# Substitutions in a minibinder against a cyclophilin-like domain

The target is a cyclophilin-like domain-containing protein from Bacilli.

Target sequence (possibly a single domain): MSKILLTVNGETFRATLESNHAVEAFLNRLPIVIKMNEMNGNEKYYDFSEGFPTESERVDRVKSGELMLFGSNTLVLFYKNFSTAYTYTRLGALDNLSNLAKVLGRKDVSVKIEQE

Starting minibinder: GIVRVRIKRKPDEVASYEVKKKVYQYIRNLGYEQDEVRIEREGNSLILIISEKMYNELKEKLEKLKDKFPEILEVEVL

In silico complex, binder last:
Amino acid sequence: MSKILLTVNGETFRATLESNHAVEAFLNRLPIVIKMNEMNGNEKYYDFSEGFPTESERVDRVKSGELMLFGSNTLVLFYKNFSTAYTYTRLGALDNLSNLAKVLGRKDVSVKIEQE
Amino acid sequence: GIVRVRIKRKPDEVASYEVKKKVYQYIRNLGYEQDEVRIEREGNSLILIISEKMYNELKEKLEKLKDKFPEILEVEVL
Repeated sequence: MSKILLTVNGETFRATLESNHAVEAFLNRLPIVIKMNEMNGNEKYYDFSEGFPTESERVDRVKSGELMLFGSNTLVLFYKNFSTAYTYTRLGALDNLSNLAKVLGRKDVSVKIEQE
Repeated sequence: GIVRVRIKRKPDEVASYEVKKKVYQYIRNLGYEQDEVRIEREGNSLILIISEKMYNELKEKLEKLKDKFPEILEVEVL
């Protein structure tokens, strides 16, 4: 399983990725620095200009630290636990969540993403 | 108190997520904090959940959301 590093506001989080075609395509885009948009006090998202292969599924509940793809081109990092009716392609999850919400902050945030 | 505002949008799941993104960003750009606004999906509608104070400040802007975002079909206070 592939590992990536997300660096946000000077803090680095390791994530473990799933094994699927969306992850394979995502890894080929790295390294990147993206400005993720804040939404709903529970997620940050970024719209890629070019889409990915998808394997959308019902997830019912999301957990803080999960990385998912919505539709073909929206990367989502969740930072709260909650129920959802939306479908996503699972990409992976952060290995450690210490202070994730505080580190991400209340606004849009720049995130550096690279393979470990 | 809490005010619930129904935002009817096109019945497509992608459009639902797009409307959620657009409405949330619009309200945040007006200067409201992340814990002052929540948007939940209810069938083919989104439900904006805000305080009465916030609703009174925003009600004209909320009525005009359908003029601002073509994906929005109707806005209704519950």

Every structure and binding outcome here comes from prediction, with nothing measured.

## Design 1: E13Y

The E13Y substitution, in the binder's first helix, is predicted to be deleterious. In the starting design, Glu13 rests against the target's Phe70 and Tyr86 and hydrogen bonds to the backbone and side chain of its Thr87. Tyrosine keeps no consistent contact, suggesting that its ring cannot stand in for the carboxylate.

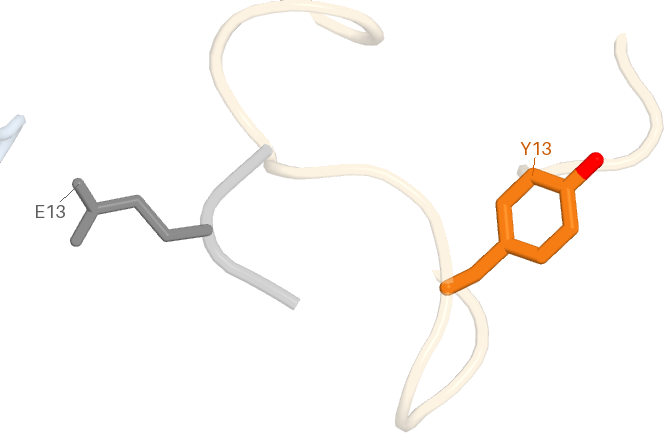
E13Y with the old binder laid onto the new pose, the old side chain gray and the new one orange; target residues, blue in other close-ups, are too distant to appear. Only one of the repeated predictions is pictured each time, with dashes for its possible hydrogen bonds; the discussion ignores those that don't recur across predictions.

## Design 2: E13I/R28D

With E13I/R28D, the modelled interaction gets much weaker, and the binder cannot be placed reliably. Isoleucine cannot make Glu13's hydrogen bonds. Binder Arg28 only grazes the target's Glu38, Arg106 and Lys107, but aspartate reverses its charge, so either substitution could contribute.

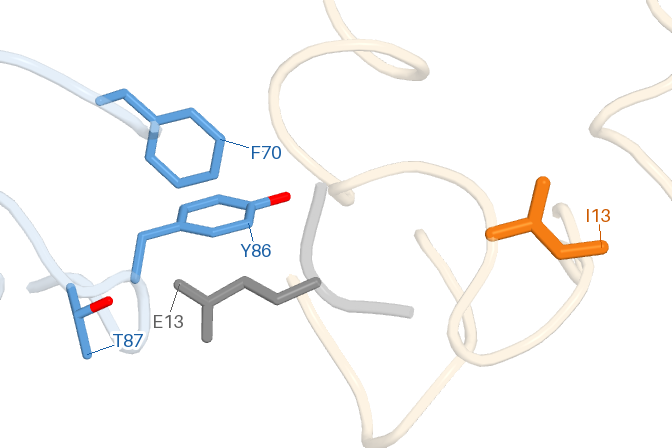
E13I laid onto the earlier pose, beside target Phe70, Tyr86 and Thr87.

## Design 3: Q25F

Q25F is predicted to be neutral. The binder's helical Gln25 brushes target Asn37, Glu38 and Tyr45, while phenylalanine settles against Asn37 and Tyr45. Salt bridges also appear from binder Lys20 to target Glu43 and from binder Arg28 to target Asp108, and binder Glu18 no longer sits near the like-charged target Asp47. The contacts do not explain why this brings no gain, and the starting design remains the current lead.

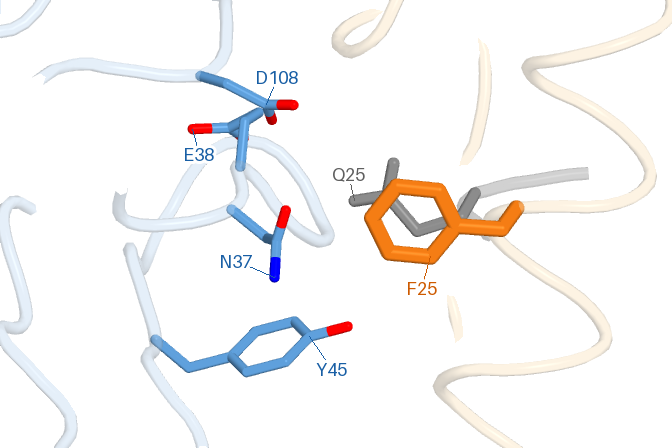
Q25F with target Asn37, Glu38, Tyr45 and Asp108.

## Design 4: S16Y/Y17W

S16Y/Y17W is predicted to be strongly deleterious. In the current lead, Ser16 hydrogen bonds to target Tyr86. Its helix neighbour Tyr17 nestles among the target's Met39, Phe70, Tyr86 and Tyr88 and hydrogen bonds to target Glu43, so both ring and hydroxyl have partners. The variant has no dependable placement, perhaps because one or both larger side chains crowd this patch.

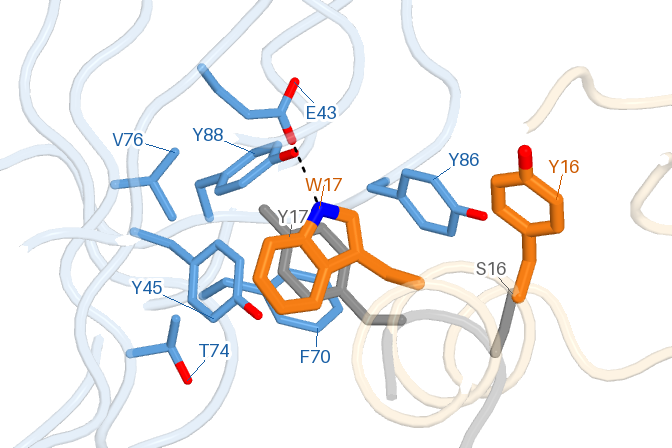
S16Y/Y17W amid target residues including Glu43, Phe70, Tyr86 and Tyr88.

## Design 5: K21L

K21L weakens the modelled interaction sharply. Lys21, on the same binder helix, lies against target Met39 and Tyr45 and forms a salt bridge with target Asp47. With leucine, the binding arrangement becomes uncertain. The site probably wants both features of lysine, a long hydrocarbon stem and a charged tip.

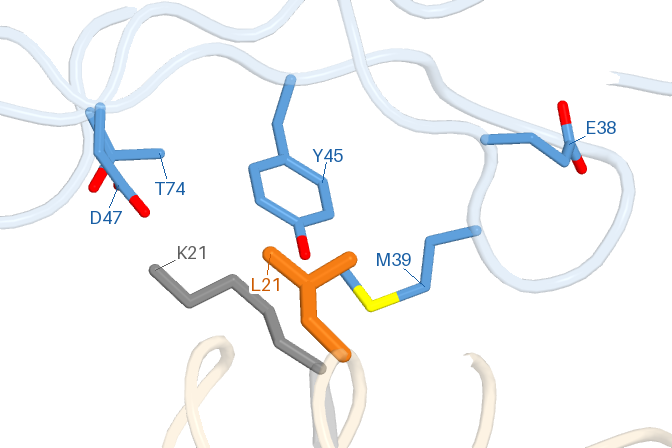
K21L laid onto the earlier pose, near target Met39, Tyr45 and Asp47.

## Design 6: Y24L/I39N

The modelled interaction gets weaker with Y24L/I39N. In the current lead, Tyr24 covers target Met39 and Asn40 and hydrogen bonds to the Asn40 backbone, while Ile39, in the binder's second strand, bonds to Asn40 through its own backbone.

The variant docks differently, with Leu24 against target Phe70 and Asn39 hydrogen bonding to target Ser72. These contacts apparently do not make up for the original hold on Asn40.

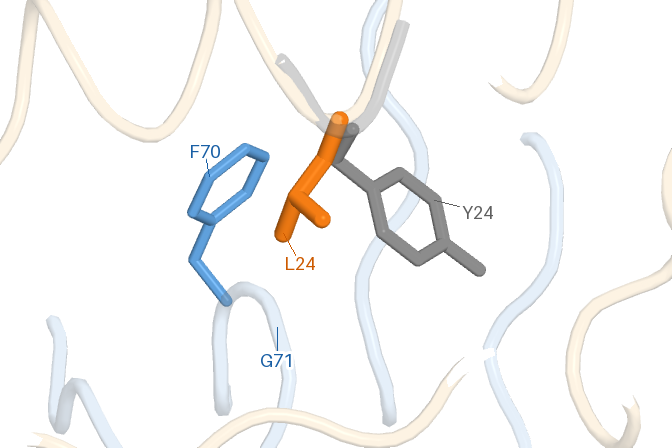
Y24L with the old binder laid onto the new pose, near target Phe70 and Gly71.

## Design 7: Y24Q

On its own, Y24Q is predicted to be highly deleterious, leaving no trustworthy picture of the complex. Glutamine can still hydrogen bond, but it lacks the broad ring that binder Tyr24 lays over target Met39 and Asn40. A polar group alone seems insufficient here.

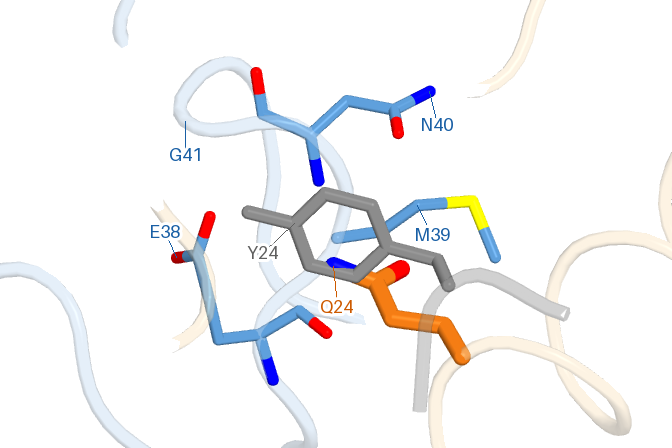
Y24Q beside target Glu38, Met39, Asn40 and Gly41.

## Design 8: Y17K/K21Y

Y17K/K21Y makes the modelled interaction far weaker, and no convincing docking emerges. The swap preserves the helix's composition but removes the ring facing target Phe70 and the positive charge facing target Asp47. Where each chemistry sits appears to matter, although the two effects cannot be separated here.

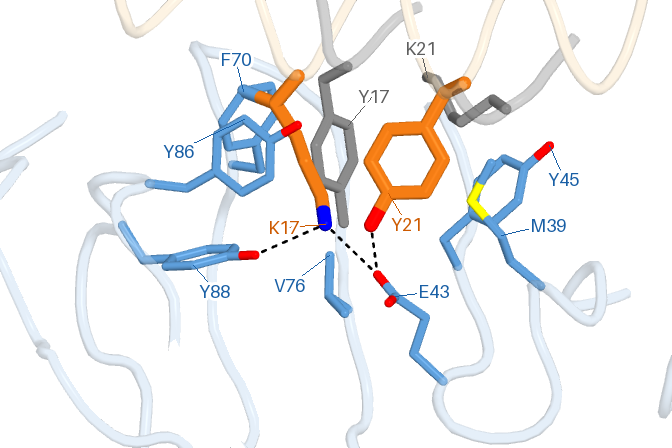
Y17K/K21Y with target residues including Met39, Glu43, Tyr45 and Phe70.

## Design 9: I39Y

The strand substitution I39Y is predicted to be deleterious, and the binder's position becomes uncertain. Binder Ile39 reaches target Asn40 through a backbone hydrogen bond, which tyrosine could also make, so that contact does not explain the loss. The larger side chain might disturb how the strand sits.

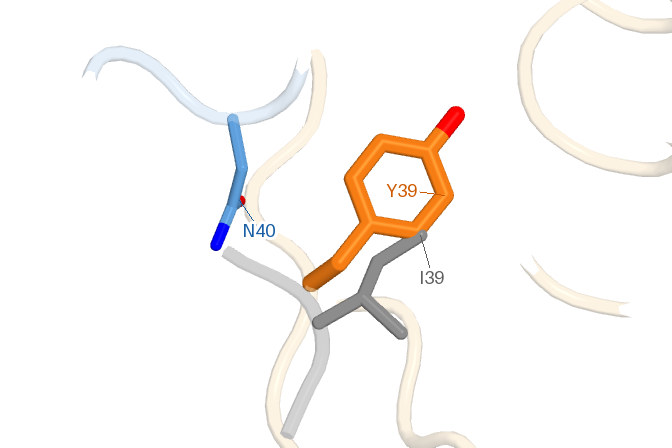
I39Y next to target Asn40.

## Design 10: S16W/K20W

Under S16W/K20W, the modelled interaction weakens greatly. Binder Ser16 normally hydrogen bonds to target Tyr86, and binder Lys20 lies along target Met39 and Tyr86. With tryptophans there, the complex has no reliable geometry, possibly because there is too little room around Tyr86. The starting design is still the current lead.

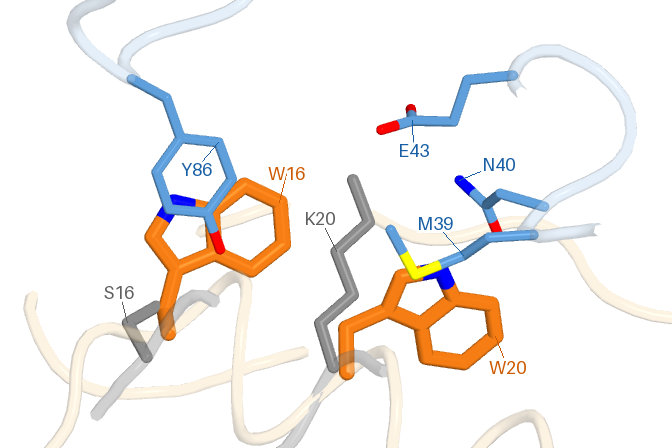
S16W/K20W laid onto the earlier pose, with target Met39, Asn40, Glu43 and Tyr86.

## Design 11: Q25N/R28K

With Q25N/R28K, the modelled interaction gets stronger. Where binder Arg28 only skims the surface, Lys28 forms a salt bridge with Asp108 in a target loop. The shorter Asn25 keeps just a light touch on target Tyr45. The salt bridge is a plausible contributor, but neither substitution is tested alone. Both carry forward in the new current lead.

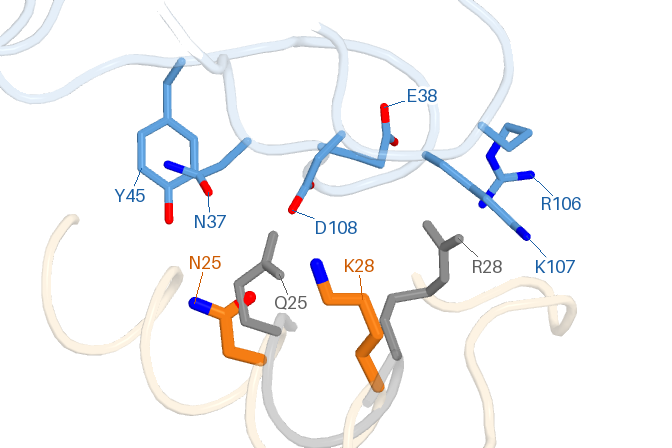
Q25N/R28K with target residues including Glu38, Tyr45 and Asp108.

## Design 12: Y17E/Y24H

Y17E/Y24H is predicted to be severely deleterious, with no well-defined docking. Both binder tyrosines lean on target Met39 in the current lead. Glutamate would bring a negative charge to a largely hydrophobic patch beside target Glu43, and histidine may be too short to reproduce Tyr24's bond to the backbone of target Asn40.

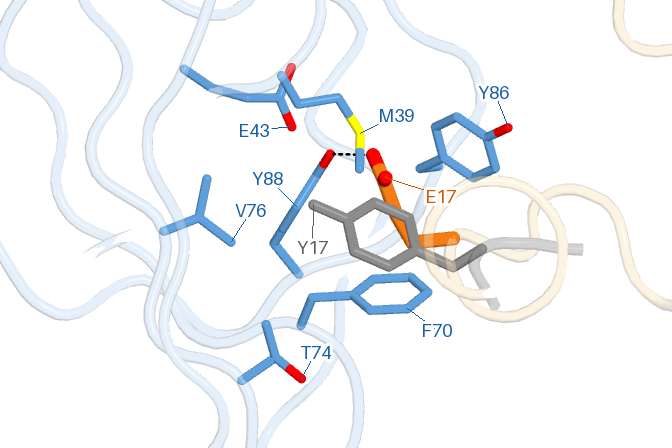
Y17E among target residues including Met39, Glu43, Phe70 and Tyr86.

## Design 13: Q34K

Q34K leaves the modelled interaction about the same. Gln34, in a binder loop, makes only glancing contact with target Lys107, and lysine finds no lasting partner. The like-charge pairing of binder Glu18 and target Asp47 disappears, again without evident benefit. The substitution is not kept.

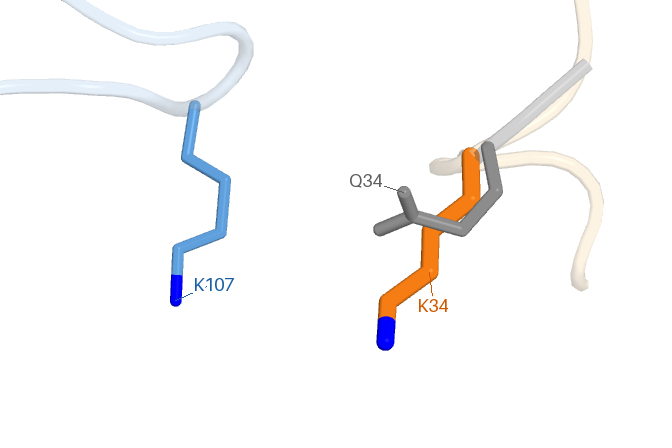
Q34K near target Lys107.

## Design 14: V37P

The loop substitution V37P is predicted to be beneficial. Binder Val37 brushes target Asn40, and proline adds only a light touch on target Arg106. Elsewhere, however, binder Lys28 gains a hydrogen bond to the backbone of target Glu38, and binder Glu36 settles against Arg106. Proline restricts the backbone, so it may hold the loop in a helpful shape. This design becomes the current lead.

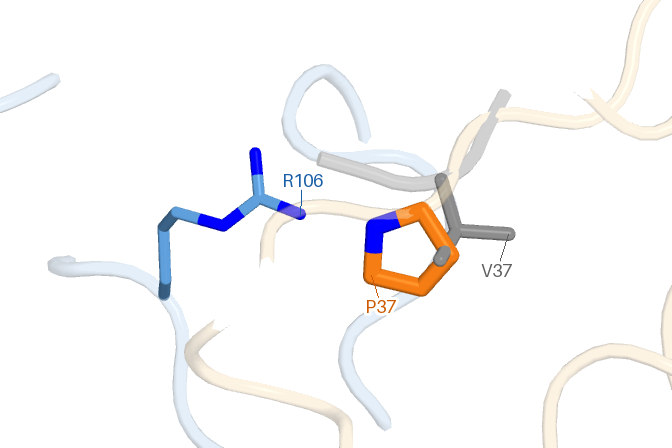
V37P beside target Arg106.

## Design 15: R9H

R9H makes the modelled interaction much stronger. Neither arginine nor histidine at this binder loop position stays in contact with the target, and the gain seen elsewhere is binder Lys20 resting against target Asn40. The contacts do not account for so large an effect, which may be indirect. His9 joins Asn25, Lys28 and Pro37 in the current lead.

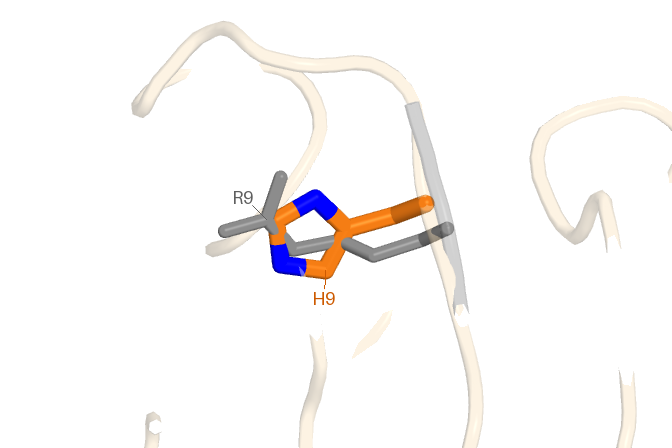
R9H, with no target residue near enough to be drawn.

## Design 16: Q34K

In this newer background, Q34K is predicted to be neutral once more. Neither glutamine nor lysine at binder position 34 keeps a target contact, consistent with a site outside the working interface. The current lead is unchanged.

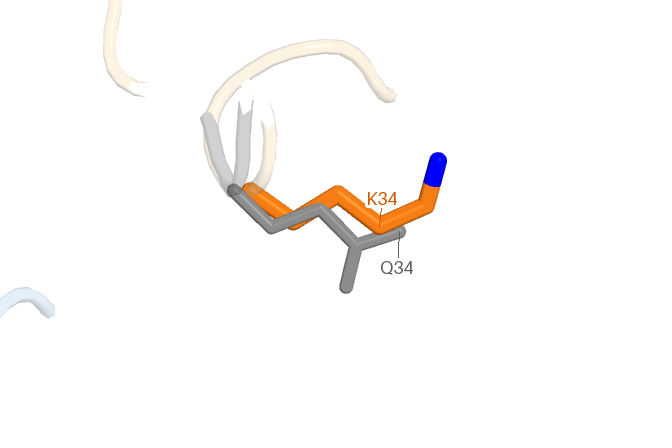
Q34K, with no target residue within drawing range.

## Design 17: H9R/N25Q

H9R/N25Q restores two starting residues, and the modelled interaction gets weaker. Binder Asn25 hydrogen bonds to target Tyr45 in the current lead, whereas glutamine merely grazes target Asn37 and Tyr45. Position 9 still has no regular partner. Binder Lys20 loses its contact with target Asn40, although binder Arg41 gains a hydrogen bond to the backbone of target Ala85. Either reversal could contribute, and neither is kept.

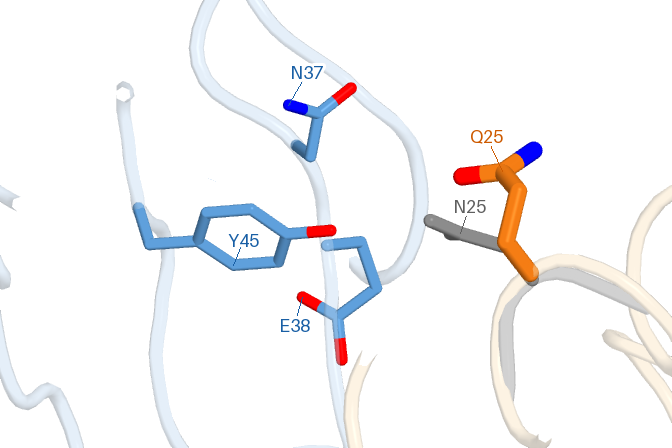
N25Q with target Asn37, Glu38 and Tyr45.

## The resulting binder: R9H/Q25N/R28K/V37P

Design 15 is the best overall, with a confidently predicted interface and a much stronger modelled interaction than the starting design.

Final sequence: GIVRVRIKHKPDEVASYEVKKKVYNYIKNLGYEQDEPRIEREGNSLILIISEKMYNELKEKLEKLKDKFPEILEVEVL

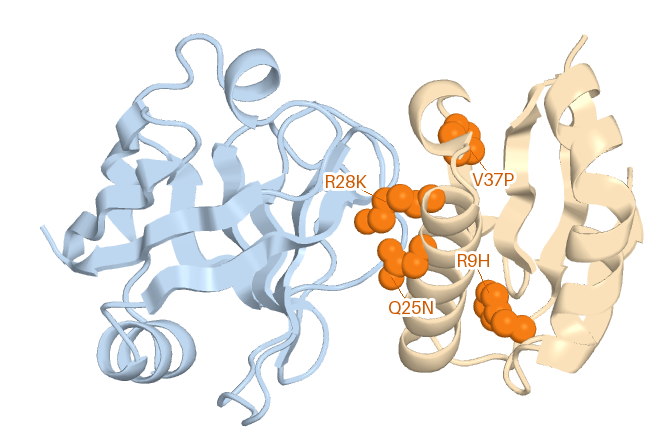
The whole final complex, with the target pale blue, the binder pale orange and the side chains changed by R9H/Q25N/R28K/V37P as orange spheres.

## What this target wants from a binder

The predictions favor a helix that covers the target's Met39, Tyr45, Phe70 and Tyr86 with side chains that combine packing and a polar tip. On the binder, that means tyrosines at 17 and 24, bonding to target Glu43 and the Asn40 backbone, and lysines at 20 and 21, pairing with target Glu43 and Asp47. Binder Glu13 supplies hydrogen bonds to target Thr87, and the small Ser16 bonds to target Tyr86.

Around this core, the favored design pairs Asn25 with target Tyr45 and Lys28 with target Asp108 and the Glu38 backbone. Binder Glu36 and Arg41 rest against target Arg106 and Tyr86, respectively, and the backbone of binder Ile39 holds target Asn40. The predictions also favor binder His9 and Pro37, despite little or no direct contact.

They disfavor tyrosine at binder positions 13 or 39, leucine at 21 and glutamine at 24, as well as the tested pairs that replace Tyr17 or put large aromatics at 16 and 20. Phenylalanine at 25 and lysine at 34 bring no predicted gain.